The target is a nucleotidyltransferase domain-containing protein from Bacteroides.

Target sequence: MKYGLEEQTLQTIFLIFGKYPEVEEVILYGSRAKGNFKPFSDIDITLKGKISPETLLSINCAFSESSLPYLFDISIFNDLNNQNLIDHINRWGKVIYTAASTDISANQP

Starting nanobody, numbered sequentially along the chain: QLQLVESGGGLVQAGGSMRLSCAASRNIVDYKLGWHRQAPGKQRELVAKISTVNTLYADSVKGRFTISRDNTKNTVYLQMNSLKVEDTAVYYCAADRPTDDGDYWGQGTQVTVSS

Predicted starting complex, target first:
């Protein structure tokens, strides 16, 4: 269990993002990244990569259809304009997924 | 600092509908908002929660309740349809965001569903 999430839940999240090669990094933030989460705390995620609005919509639909019992809040890091949020992400954010490109060791266990 | 005030509760017959409102004291665009309820002798439970684009509902209210938000009015709503006696509870509005260390809660509004 990592970030208060079972390994099965994390693998489902990774499988979904793995279908979108435009997603280069997935950064978890908020209470799960800080360690002060509750069992059903939201899953706050910001994405790095060249991600179109159409791709972000598709990602949100995929999570909605997944039946995971969590509220997902998914944004694109480079589109954020709230400096307090950017500072929080820079301080507490955890990279939980990195795209497996043409090179080795793109993601960590 | 963020204040939340619920309204719209009261007495309703089973099968009926009711809409709860929660007015926030300032802009809510960066907050996630939700409704919780607590029946007598029971633990407080999540009913519904809304982020910018996503919603989450308790299984017991799916298909009957709808959460929505109006950021221009700093207000979040809970539309409750097909009400059942077991929906009787005090309903609380709640807000949170990642940059704040705690949640914000309203005072609660009573909903009573009579058979």

Every complex described here is a computed model, so the binding outcomes are predictions and not measurements.

## K49N/V53S

Q: What does the CDR2 pair K49N/V53S do to the starting nanobody?

A: The modelled interaction gets much weaker. Binder K49 originally forms a salt bridge with target D42 and rests on target L71, while binder V53 lies against target N60. The mutant cannot be placed reliably, so its contacts are unknown. Losing the positive charge beside an aspartate is a plausible cause, though V53S may contribute. The starting design remains the baseline.

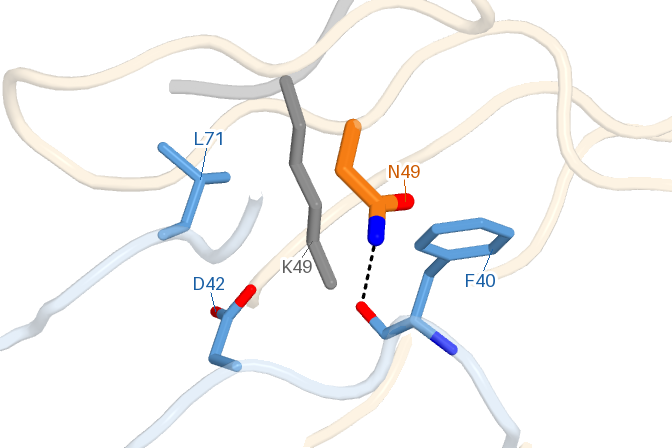
K49N beside target F40, D42 and L71, with the old side chain gray, the new one orange and the target's residues blue. Dashes in these pictures mark polar contacts in a single prediction; some don't hold up in repeat predictions, and the text doesn't count them.

## P98G

Q: How does P98G, in CDR3, affect the complex?

A: It makes the modelled interaction much stronger and becomes the baseline. Proline sits against target Y29, whereas glycine only grazes target Y29, G30, S31, D44 and H88. Elsewhere, binder K32 settles onto target L71, and binder V53 onto target F72 and I74. Removing the rigid ring probably lets the nanobody seat better, even though binder D30 loses its hydrogen bond to target N82 and binder D101 its salt bridge to target K34.

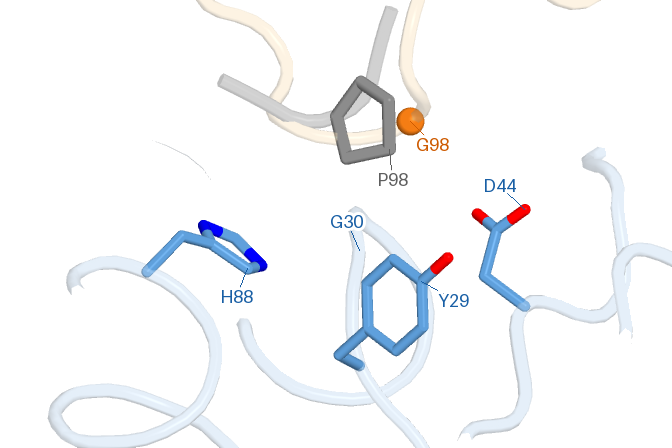
P98G with target Y29, G30, D44 and H88.

## N54L/G98R/D100L

Q: What follows from N54L/G98R/D100L?

A: A far weaker modelled interaction, with no dependable binding arrangement. In the baseline, binder N54 hydrogen-bonds to the backbone of target Y70 and F72, which a leucine side chain cannot do. Arginine also adds considerable bulk at binder position 98, while binder D100 had only brushed target K34 and N36. The first two substitutions look the likelier causes, but none is isolated.

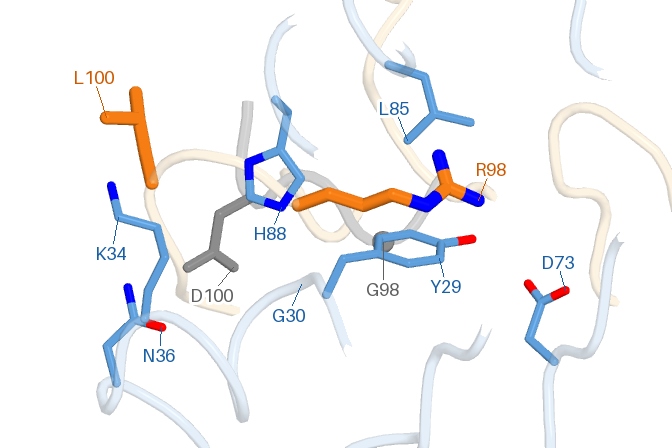
G98R and D100L among target Y29, G30, K34, N36 and H88.

## L56A/G98T

Q: How does L56A/G98T compare with the baseline?

A: Its modelled interaction is much weaker. Binder L56 covers target Y70 and L71, but alanine reaches only L71. Threonine at binder position 98 makes just glancing contacts, as glycine did. The nanobody shifts: its D30 gains hydrogen bonds to target N82 and N84, while its K32 stops packing against target D42, L71 and D73. Lost hydrophobic surface, the branched threonine or both may explain the result.

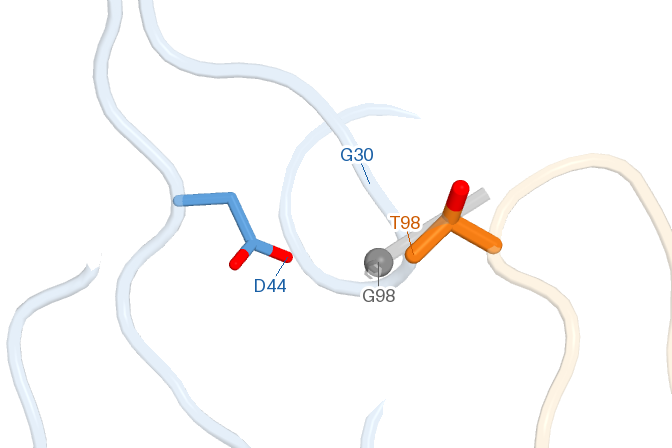
G98T next to target G30 and D44.

## S51G/G98A

Q: Where does S51G/G98A leave the design?

A: The modelled interaction gets weaker. Binder S51 lies against target L71 and hydrogen-bonds to the backbone of target F72, whereas glycine keeps only a faint touch on L71. Binder A98 picks up target Y29. The pose moves, adding a salt bridge from binder K32 to target D73 but pulling binder V53 off target F72 and I74. The lost serine hydrogen bond is a reasonable suspect.

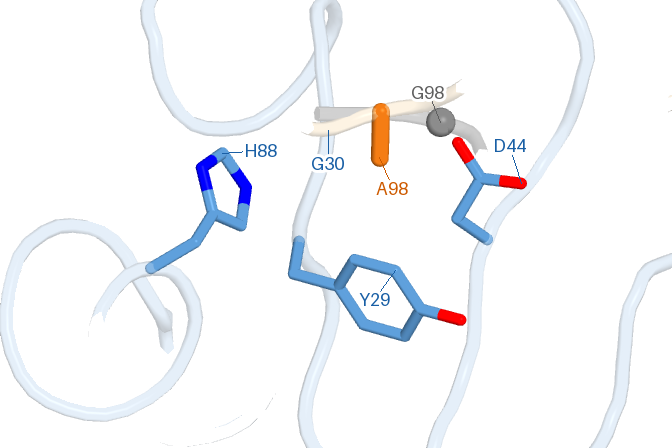
G98A near target Y29, G30, D44 and H88.

## V53L

Q: What does one extra carbon do in V53L?

A: It leaves the modelled interaction much weaker. Valine fits against target N60, F72, D73 and I74. Leucine keeps N60 and reaches the target's own L56, but gives up the F72–I74 strand. Next door, binder N54 gains a hydrogen bond to target N60 while losing its hold on target Y70 and L71. The longer side chain seems to fit poorly against the strand.

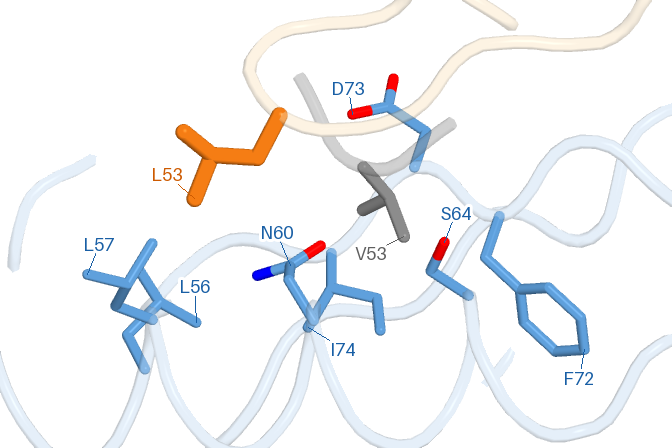
V53L with target L56, N60, F72, D73 and I74.

## T52S/V53G/G98A

Q: What happens with T52S/V53G/G98A?

A: The modelled interaction gets stronger, and all three substitutions enter the baseline. Binder S52 skims target D73 and I74 much as threonine did, binder G53 keeps only a light touch on target N60, and binder A98 meets target Y29.

The neighbours adjust too. Binder S51 gains packing against target D73, and binder N54 trades its contacts with target Y70 and L71 for a hydrogen bond to target N60, while binder T99 leaves target H88. A trimmer CDR2 may settle more comfortably, but similar S51 and N54 changes accompany V53L, so these contacts alone do not explain the gain.

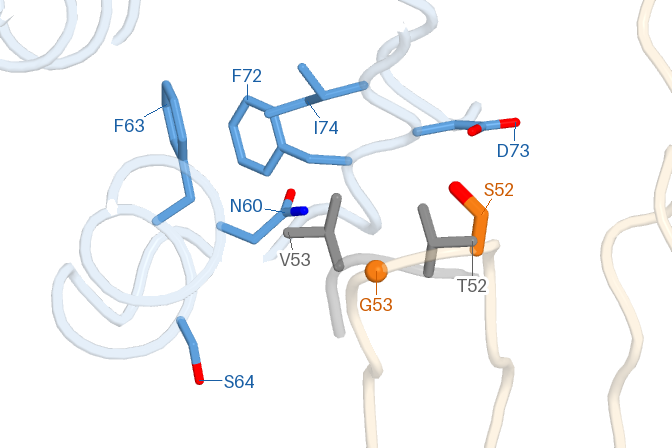
V53G and T52S beside target N60, F72, D73 and I74.

## N54D

Q: Does swapping an amide for a carboxylate, N54D, matter?

A: Yes, the modelled interaction becomes much weaker. Asparagine nestles against target N60 and F72, hydrogen-bonding to N60 and to the F72 backbone. Aspartate loses all of this and lies against target L71 instead. Its shape is similar, but it is charged and its side chain cannot donate a hydrogen bond, which probably explains the loss. A regained salt bridge between binder D101 and target K34 does not compensate.

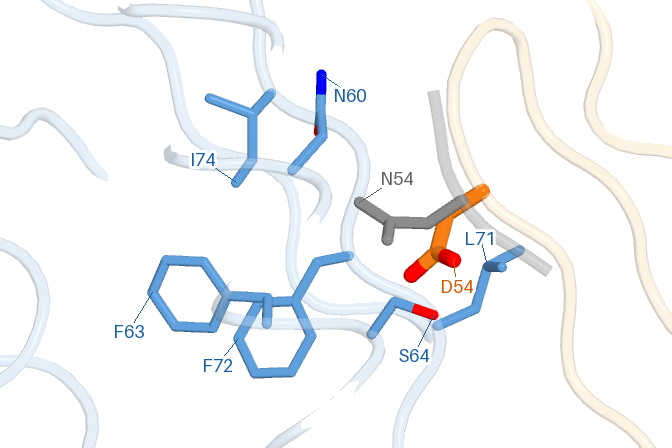
N54D among target N60, S64, L71 and F72.

## L56D/D96I/R97N

Q: How does the L56D/D96I/R97N mutant fare?

A: Its modelled interaction is far weaker, and its position on the target is uncertain. In the baseline, binder L56 spans target P69, Y70 and L71, a largely nonpolar patch that is unlikely to suit aspartate. Binder D96 sits near the like-charged target D42, and binder R97 only grazes target N82. Any benefit from removing the D96 repulsion is hidden in this combination.

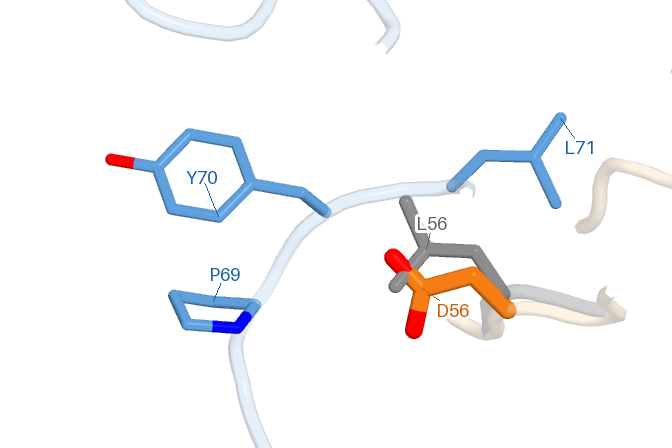
L56D laid onto the baseline's pose, with target P69, Y70 and L71.

## T99Y/G102Y

Q: What do two tyrosines in CDR3, T99Y/G102Y, change?

A: They make the modelled interaction stronger, and both are carried forward. Binder T99 touches target N84 and L85. Tyrosine keeps those contacts, extends to target N82 and H88, and hydrogen-bonds to N82. Binder position 102 has no lasting target contact before or after. The broad ring at 99 is therefore the likelier source of the gain, although neither substitution is tested alone.

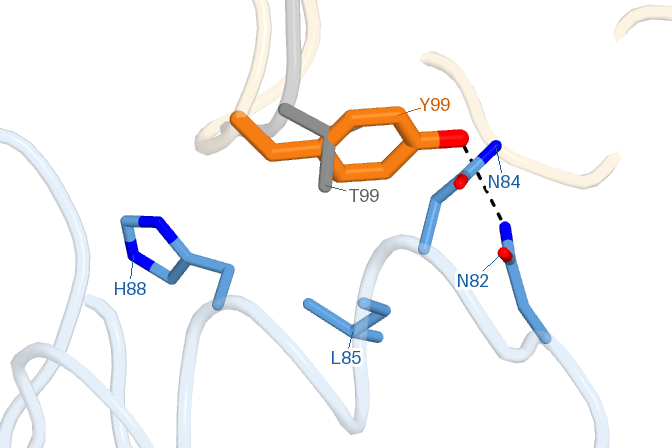
T99Y with target N82, N84, L85 and H88.

## Y99I

Q: What if Y99I puts an aliphatic side chain in place of that ring?

A: The modelled interaction stays about the same, and the baseline keeps tyrosine. Isoleucine loses both the hydrogen bond and the packing with target N82, yet still covers target N84, L85 and H88. Covering this helical surface appears to matter more than bonding to N82.

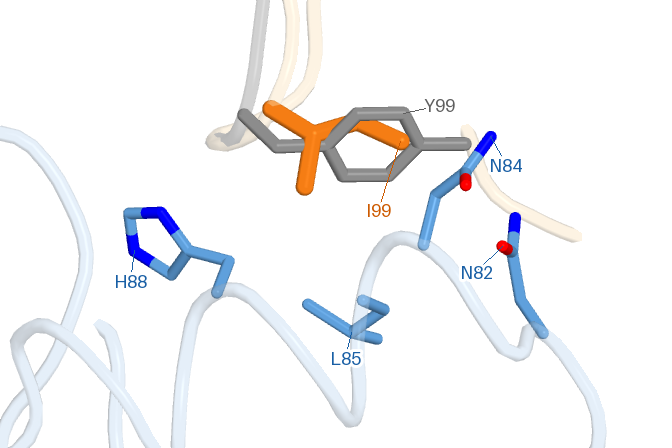
Y99I beside target N82, N84, L85 and H88.

## L56I/Y99F

Q: What is the effect of L56I/Y99F?

A: There is little change in the modelled interaction, so the baseline stands. Binder I56 covers target P69, Y70 and L71 just as leucine does. Binder F99 keeps the ring's packing but has no hydroxyl to bond with target N82, which binder D30 now also leans against. Both sites seem to accept a similar hydrophobic shape.

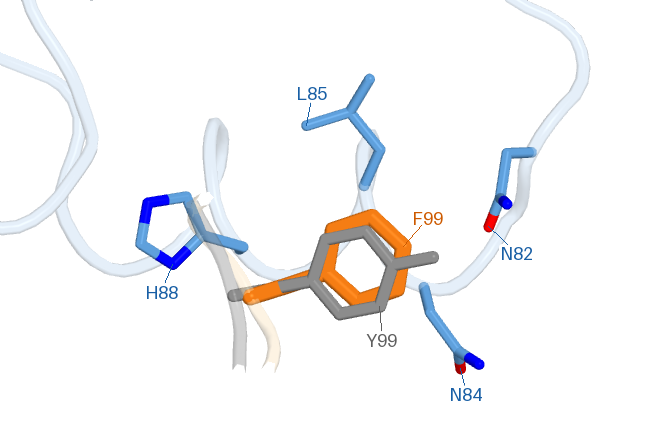
Y99F near target N82, N84, L85 and H88.

## I50L/S51M

Q: How does the complex respond to I50L/S51M?

A: The modelled interaction weakens sharply. Binder position 50 loses its faint contact with target L71. Methionine at 51 still meets target D73, but gives up serine's contact with target L71 and its hydrogen bond to the target F72 backbone. The nanobody repositions, and despite some new contacts, its K32, K49 and N54 lose packing against target D42, L71 and F72, respectively. Methionine is probably too long here, and it lacks the hydroxyl.

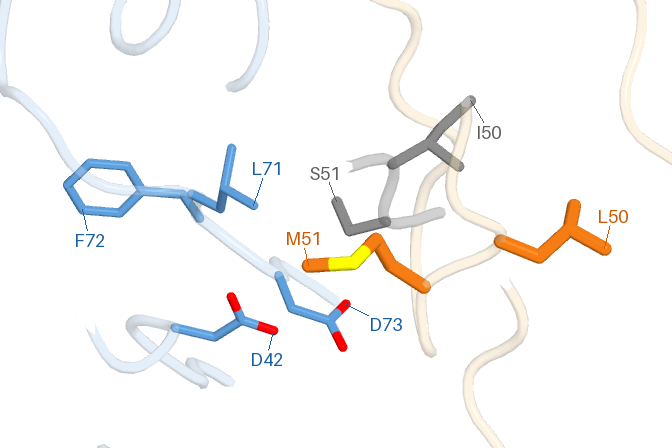
S51M and I50L with target D42, L71, F72 and D73.

## N54Y/A98T/D101E

Q: What comes of N54Y/A98T/D101E?

A: The modelled interaction gets much weaker, and no trustworthy pose emerges. In the baseline, binder N54 hydrogen-bonds to target N60, binder A98 rests on target Y29, and binder D101 pairs with target K34. Glutamate preserves the charge, so crowding by tyrosine at 54 or threonine at 98 seems the more likely cause.

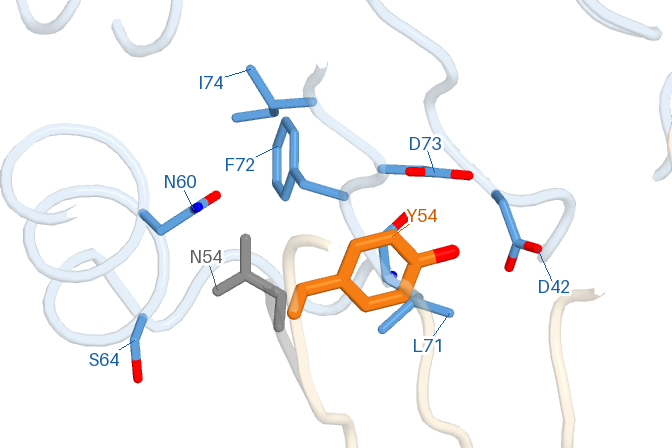
N54Y placed on the baseline's pose, near target N60, S64, L71 and F72.

## N54W/T55W/Y99L

Q: How does N54W/T55W/Y99L turn out?

A: This mutant has a much weaker modelled interaction, and its contacts cannot be assigned with confidence. Tryptophans replace the compact binder N54, which fits against target N60 and F72, and binder T55, which only brushes target L71. Binder position 99 tolerates isoleucine and phenylalanine, so the added bulk in CDR2 is more suspect than the leucine.

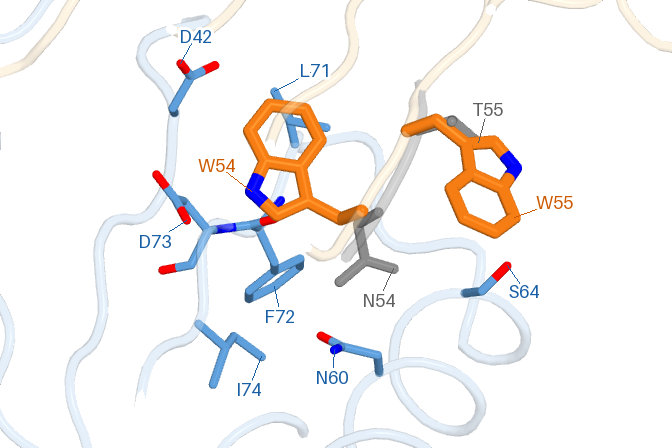
N54W and T55W overlaid on the baseline's pose, with target N60, L71, F72 and D73.

## G53N/T55M/L56Y

Q: What does G53N/T55M/L56Y do in CDR2?

A: It weakens the modelled interaction greatly. Binder N53 gains a hydrogen bond to the backbone of target I74, and binder M55 remains peripheral. Binder Y56 holds target L71 but loses P69 and Y70. Meanwhile, binder S51 lets go of target L71 and the F72 backbone, and binder N54 loses its hydrogen bond to target N60. The larger side chains appear to disrupt more of the loop's fit than they add.

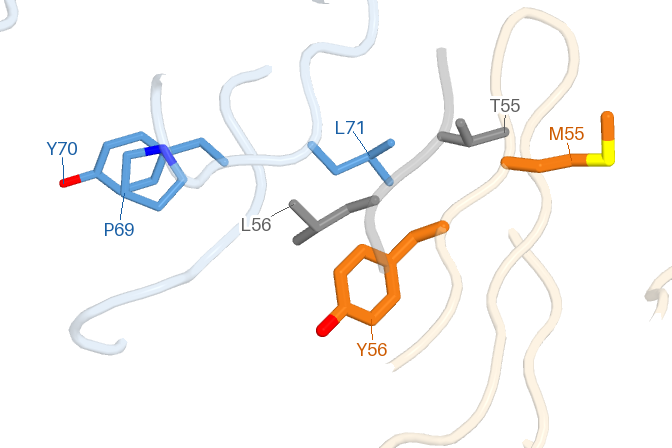
L56Y and T55M beside target P69, Y70 and L71.

## S52A

Q: Does removing a hydroxyl with S52A matter?

A: The modelled interaction is essentially unchanged, and serine stays in the baseline. Binder S52 lightly touches target D73 and I74, while alanine skims only D73. This hydroxyl makes no hydrogen bond to the target, which may be why it is dispensable.

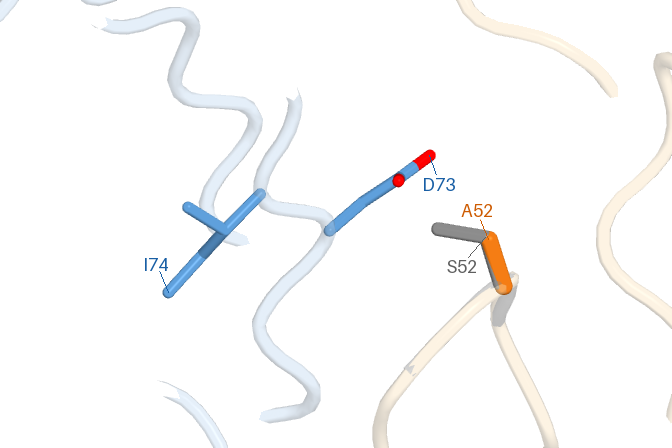
S52A next to target D73 and I74.

## D30V/N54T

Q: Which way does D30V/N54T move the design?

A: Toward a weaker modelled interaction, so neither substitution is kept. In CDR1, valine loses the hydrogen bond that binder D30 makes to target N82. Binder T54 still lies against target N60 and bonds to the target F72 backbone, but lacks asparagine's hydrogen bond to N60. A small polar residue may partly stand in for asparagine, though the costs of the two substitutions cannot be separated.

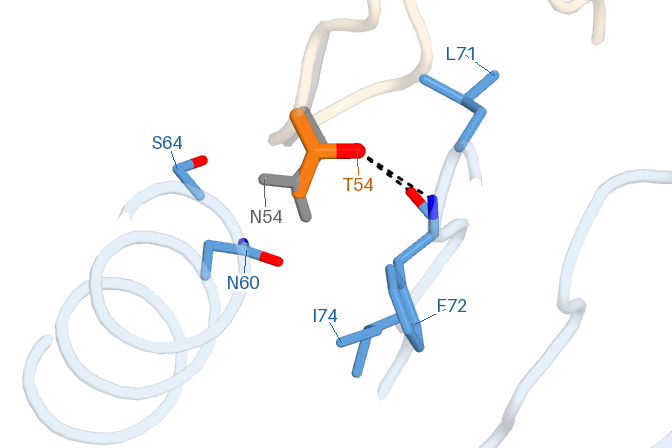
N54T among target N60, S64, L71, F72 and I74.

## What the predictions favor

The best design overall is the T99Y/G102Y mutant. Relative to the start it carries T52S/V53G/P98A/T99Y/G102Y, and its modelled interaction is much stronger, with a confidently predicted interface.

Final sequence: QLQLVESGGGLVQAGGSMRLSCAASRNIVDYKLGWHRQAPGKQRELVAKISSGNTLYADSVKGRFTISRDNTKNTVYLQMNSLKVEDTAVYYCAADRAYDDYDYWGQGTQVTVSS

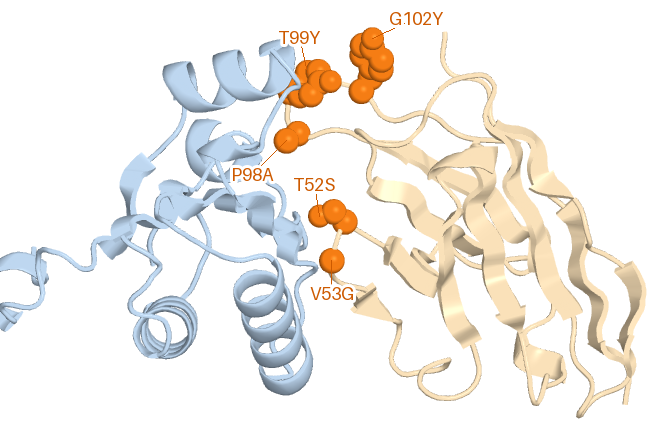
The whole final complex, with the target pale blue, the binder pale orange and the side chains that differ from the start as orange spheres.

The predictions favor a compact CDR2 lying along target P69–I74. Binder S51 and N54 supply small side chains that hydrogen-bond to the target F72 backbone and target N60, and every mutant that replaces either has weaker predicted binding. Binder position 56 suits leucine or isoleucine, covering target P69, Y70 and L71. Position 52 accepts serine or alanine, and the better designs have glycine or valine at 53.

Binder K32 and K49 bring positive charge to the target's acidic patch, both pairing with D42 and K32 also with D44. Their importance is largely inferred from contacts, since K32 is never changed and K49 never alone. Binder D30 and D101 add polar links to target N82 and K34, but P98G improves the prediction while losing both.

In CDR3, the models prefer glycine or alanine at binder position 98, and tyrosine, phenylalanine or isoleucine at 99 to cover target N84, L85 and H88.

The clearest things to avoid in the binder are proline at 98, leucine at 53 and aspartate at 54. With less certainty, the combined mutants also argue against bulk at 51, 54 or 98, a small, charged or aromatic residue at 56, and loss of the positive charge at 49.